Side-chain replacements in a minibinder against Neisseria gonorrhoeae RnfH

Target, protein RnfH: MLEIEIVYGLPDRQVLKTMQLAEGTTVRTAALQSGLDGIFENLNLHSAPLGIFGKAVKDDTPLRDGDRIEVYRPLLIDPKEARRKRVQNQEE

Starting binder, 93 residues: GFTKEQEKIIKKIYKELYKKGFLVAIIVENNGRKKYPLDPYSENPFTSQYADFVVYLKFKNNKYKSVELYIKETQESKTFKSVDDLIKYALKQ

The two are predicted to dock like this:
């Protein structure tokens, strides 16, 4: 049995779940079994891009014990604009 | 958890890069086993989704070996011998 974590987050809400999965389970299969789409109504677990520890992976990537799966969403804010705002806030 | 050395390095990277507003996801690798520390500057500390960089701190038997910077915007990676050199490079991005 693999012990796997999976995370999905909106800017104001994130969920981290732990799963026990059979050896040989792929990243897409784990995502589909996570139940995250029951928590986040606009999340499509069949098509959302997936990563493991910060790097995107193919759907058929086999999981390793202790992996953390990241479910990705489109960014609504330009990262450079978000960074500039963070710098401005520090100067107060 | 993390060793005292690992925590010191983790805190330094977060603090120094946030001075320029960069959000960083740090992943500590020890003998291939990966762990995420909590990011005190992120509202989403369990995911790299909102990070500008991912940093892979690489250890063998809790001995520091190297560090990799992954730039999410360009999907380019660069490996450094020292954490200070990584920080200097990242701050120029």
């Amino acid at each position: 049995m693999l012990e796997i974590e999976i995370v999905y987050g909106l800017p104001d809400r994130q969920v981290l779940k732990t799963m026990q999965l059979a050896e040989g389970t792929t990243v897409r299969t784990a995502a589909l079994q996570s139940g995250l789409d029951g928590i986040f109504e606009n999340l499509n677990l069949h098509s959302a891009p997936l990563g493991i520890f910060g790097k995107a992976v193919k759907d058929d990537t086999p999981l390793r014990d202790g992996d953390r799966i990241e479910v990705y969403r489109p960014l609504l804010i330009d990262p450079k604009e978000a960074r500039r705002k963070r710098v401005q806030n520090q100067e107060e | 958890g993390f060793t005292k050395e690992q925590e010191k390095i983790i805190k330094k990277i977060y603090k120094e890069l946030y001075k320029k507003g960069f959000l960083v996801a740090i992943i500590v690798e020890n003998n291939g086993r990966k762990k995420y520390p909590l990011d005190p500057y992120s509202e989403n500390p369990f995911t790299s989704q909102y990070a500008d960089f991912v940093v892979y701190l690489k250890f063998k038997n809790n001995k520091y070996k190297s560090v990799e910077l992954y730039i999410k915007e360009t999907q380019e990676s660069k490996t450094f011998k020292s954490v200070d050199d990584l920080i200097k490079y990242a701050l120029k991005q």

The site spanned strands and loops of RnfH around Phe53, Lys55 and Glu70, along with a helix bearing Arg83 and Arg86. Binder loop residues 44 to 50 lay across the target's strands and nearby loops, the binder's strands met target Phe53 and Lys55, and binder residues 18 to 23 met the helix. All structures and binding effects here were computed, and experiments might show otherwise.

The first candidate, N44T, was predicted to be harmless but no improvement, so the starting binder remained the working design. In the binder loop, Asn44 had touched target Gln14 and hydrogen-bonded to the backbone of Leu10 and Pro11. Threonine simply rested against Pro11 and Gln14, suggesting that those bonds were dispensable or offset by new ones elsewhere.

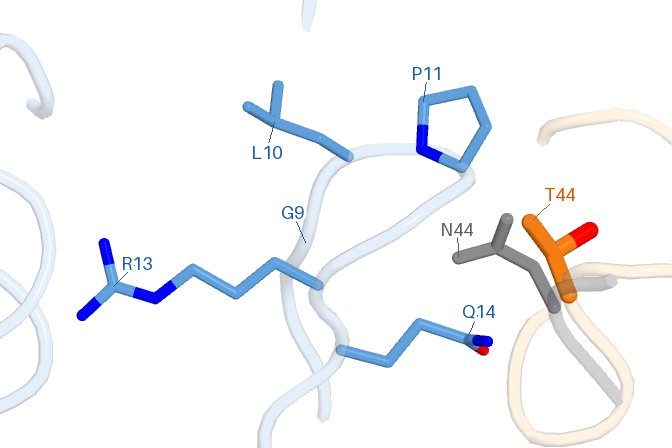
N44T, with the old side chain in gray, the new one in orange and target residues, including Leu10, Pro11 and Gln14, in blue. Here and below, any dashes link polar atoms that lie close in one sampled model; the text follows the consensus of the predictions, so the two can differ.

T47Y was predicted to be harmful and was dropped. Binder Thr47 had sat against target Val7, whereas tyrosine reached Glu70, Val71 and Tyr72 and formed hydrogen bonds to the backbone there. Binder Asn44 and Phe46 lost hydrogen bonds of their own, so the larger ring may have displaced the loop.

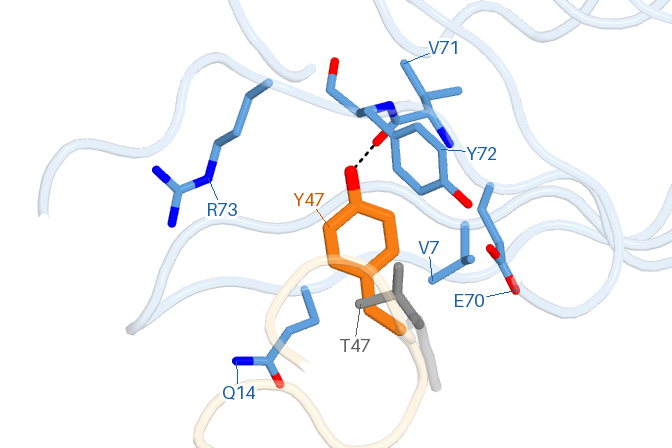
T47Y beside target Val7, Glu70, Val71 and Tyr72.

For Q49F, in the same loop, the predicted effect was damaging. Glutamine had lain along target Tyr72 and Leu75 and hydrogen-bonded to the Arg73 backbone. Phenylalanine, whose side chain cannot make that bond, moved toward target Val7 and Tyr8, and binder Tyr18 lost its hold on the target helix.

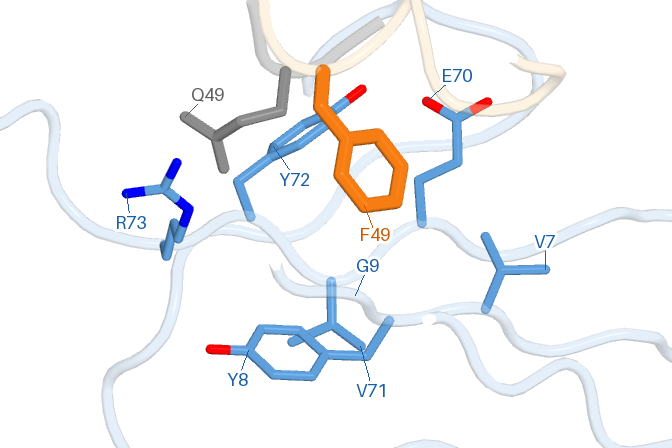
Q49F with target Val7, Tyr8, Tyr72 and Arg73.

The combination F22W/S48W/E68D/K72A was predicted to be severely damaging. Previously, binder Phe22 had met target Arg83, binder Ser48 had hydrogen-bonded to target Glu70, and binder Glu68 had paired with target Lys55, while binder Lys72 made only glancing contact. The candidate could not be placed reliably on the target, and no single replacement could be blamed.

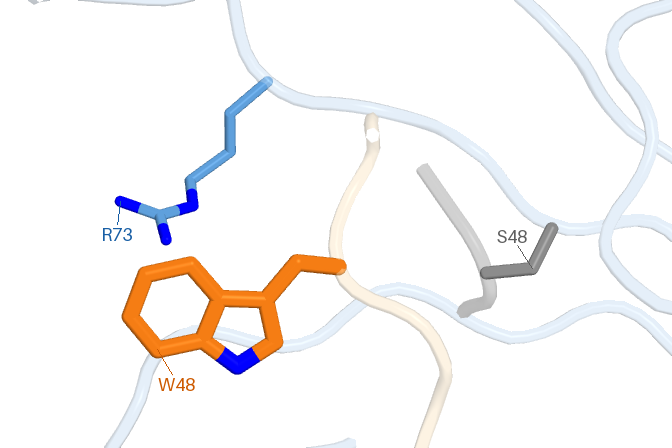
S48W near target Arg73, with the old binder laid onto the new pose.

S48T was predicted to be helpful and entered the working design. Threonine kept serine's backbone and side-chain hydrogen bonds to target Glu70 and added close contact with Gly54 and Glu70, probably through its extra methyl group. Binder Lys72 gained hydrogen bonds to target Gly54 and Tyr72, although binder Tyr36 and Asn44 lost theirs to the target.

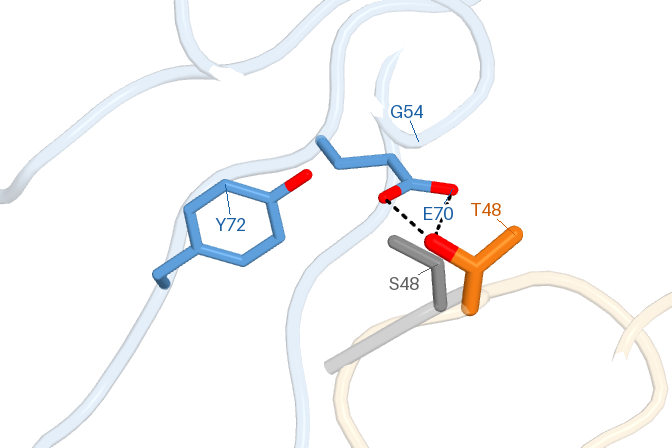
S48T among target Gly54, Glu70 and Tyr72.

The loop replacement K72R was harmful in the prediction. Binder Lys72 had formed a salt bridge with target Glu70 and hydrogen bonds to Tyr72 and the Gly54 backbone. Arginine only grazed Gly54, suggesting that its broader charged group fitted this spot poorly.

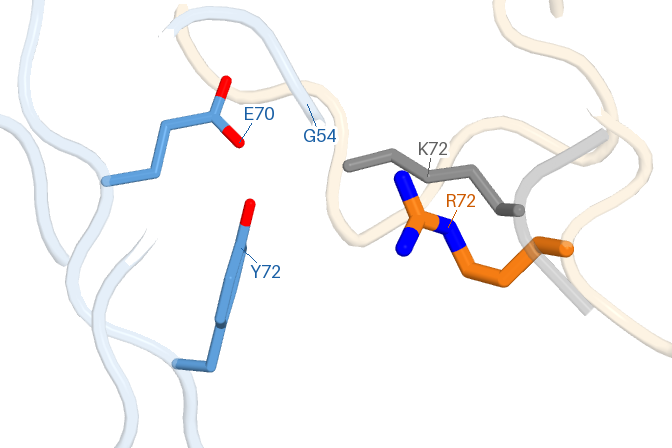
K72R with target Gly54, Glu70 and Tyr72.

P37E/L38I/T48S/S82K was predicted to be tolerated, with no clear change, and was not carried forward. Binder loop positions 37, 38 and 82 had no lasting target contact before or after. Serine at 48 gave up threonine's snug fit but still bonded to target Glu70. The other replacements, or the restored bond from binder Tyr36 to target Glu70, may have compensated.

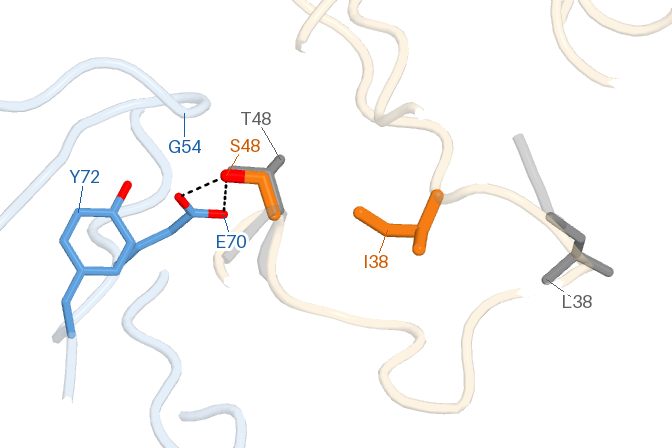
T48S and L38I, shown with target Gly54, Glu70 and Tyr72.

Y50G was predicted to be advantageous and joined S48T in the working design. Binder Tyr50 had touched target Leu10, Pro11 and Leu75 and hydrogen-bonded to the Gly9 backbone, whereas glycine made no stable contact. These losses did not explain the gain. Glycine's flexibility may have eased the loop, and binder Tyr36 regained its bond to target Glu70.

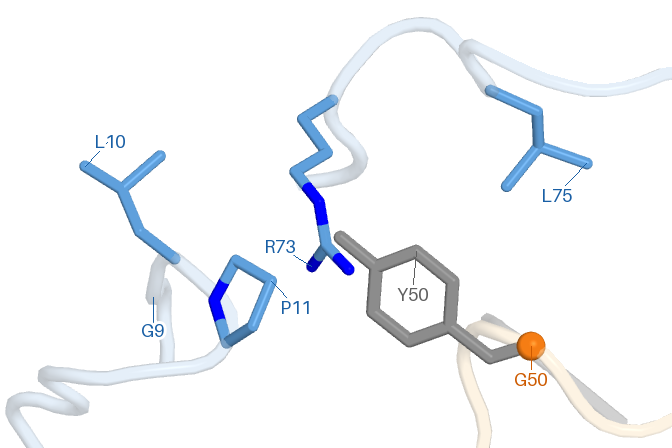
Y50G beside target Gly9, Leu10, Pro11 and Leu75.

With T48Y, the predicted effect was very harmful. Tyrosine lost threonine's contact with target Gly54 and its bonds to Glu70, and nearby binder Phe46 lost its backbone bond to target Arg68. Since both serine and threonine had fitted, the position appeared to accommodate a hydroxyl group only on a small side chain.

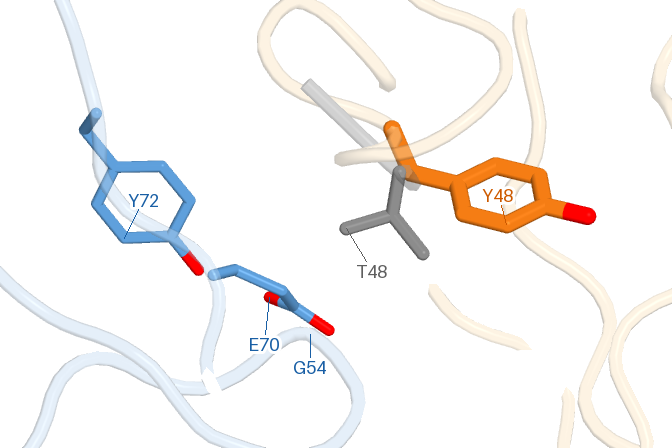
T48Y with target Gly54, Glu70 and Tyr72.

K72R, now tried alongside Gly50, was again predicted to be damaging. Arginine kept the bond to the target Gly54 backbone this time, but still lacked lysine's salt bridge to target Glu70 and hydrogen bond to Tyr72. Positive charge alone seemed insufficient.

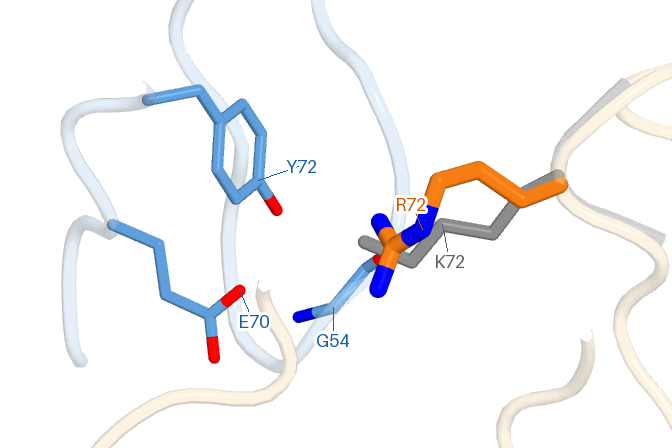
K72R in the Gly50 binder, near target Gly54, Glu70 and Tyr72.

The candidate K35F/L38P/D39N/K65I was predicted to be helpful and became the working design. Binder positions 35 and 65 lay in strands and 38 and 39 in a loop, and none engaged the target steadily before or after. Binder Lys72 even lost its links to target Gly54 and Glu70, so the contacts offered no explanation. Strand-favoring side chains and a loop-stiffening proline might have steadied the fold, but no replacement was tested alone.

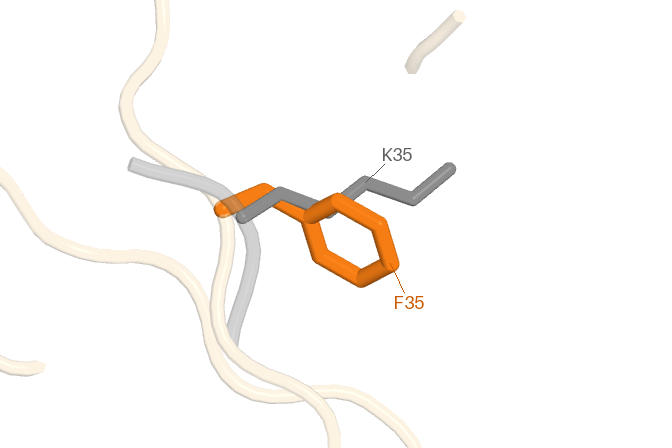
K35F, with no target residue close enough to be drawn.

I27H, in the binder's first strand, was predicted to be harmful. Both side chains touched target Phe53, but the more polar histidine probably suited that aromatic ring less well than isoleucine did. Binder Lys34 also left Phe53 for target Gly66 and Asp67.

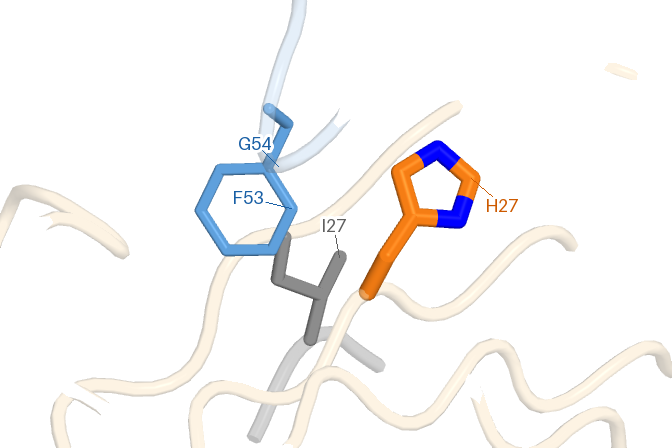
I27H next to target Phe53 and Gly54.

A damaging effect was predicted for F22A. The ring of binder Phe22, in a loop, had rested against Arg83 of the target helix, which alanine scarcely reached. Aromatic rings pair well with arginine side chains, and losing that surface was the likely cost.

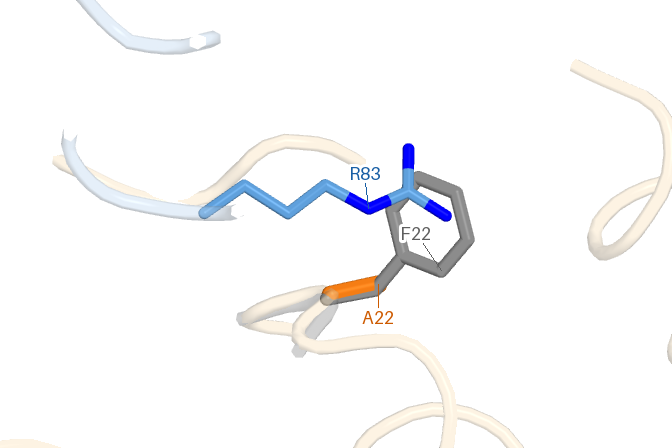
F22A beside target Arg83.

Y36D/Q49M/Y56A/S77E was predicted to be highly damaging. Binder Asp36 formed a salt bridge with target Arg68 but lost tyrosine's contacts with Phe53 and Glu70. Binder Met49 left target Tyr72 and Arg73 for Val7 and Glu70. Binder Ala56 lost the hold on target Phe53 and Lys55, while binder Glu77 paired with that lysine, which serine had only brushed. The new salt bridges apparently could not offset the lost packing and hydrogen bonds, though individual effects were not separable.

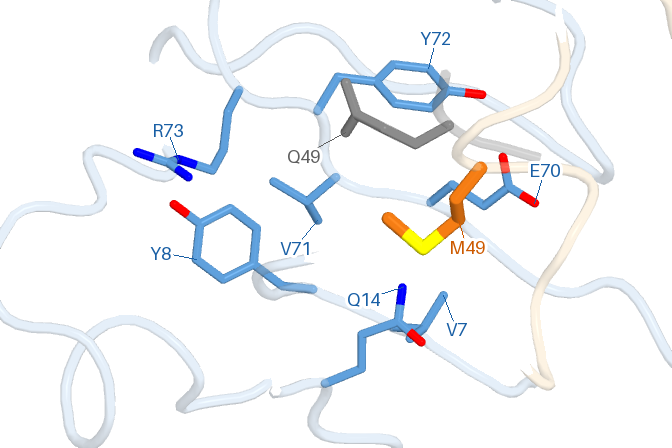
Q49M with target Val7, Glu70, Tyr72 and Arg73.

The best design overall carried K35F/L38P/D39N/S48T/Y50G/K65I. It was predicted to be far better than the starting binder, and its interface was modelled with confidence.

Final binder: GFTKEQEKIIKKIYKELYKKGFLVAIIVENNGRKFYPPNPYSENPFTTQGADFVVYLKFKNNKYISVELYIKETQESKTFKSVDDLIKYALKQ

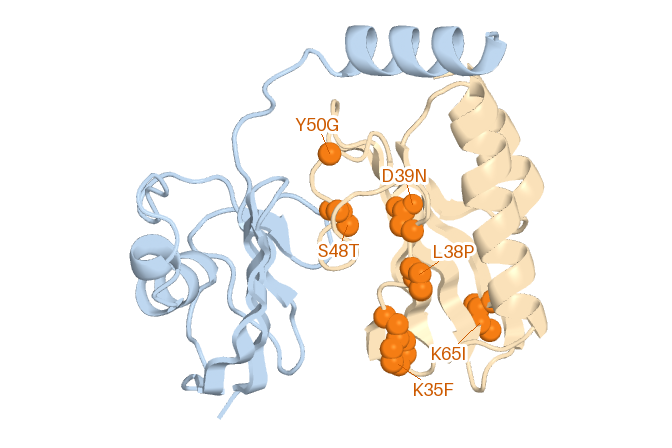
The final complex, with the target in pale blue, the binder in pale orange and side chains that differ from the start as orange spheres.

Taken together, the predictions favored a small hydroxyl-bearing residue, preferably threonine, at binder position 48 against target Gly54 and Glu70. They also favored the binder's compact Thr47 against target Val7, its Gln49 bonded to the target Arg73 backbone, its nonpolar Ile27 on target Phe53 and its aromatic Phe22 on target Arg83. In the binder, lysine was preferred to arginine at 72, and glycine to tyrosine at 50. Binder tyrosines 36, 56 and 70 remained around target Phe53 and Lys55, and binder Asp52, Glu68 and Glu73 paired with target Arg86, Lys55 and Lys80, respectively, although none of these was varied alone. The predictions argued against bulky aromatic rings at binder positions 47 to 49, histidine at 27 and trimming the side chain at 22.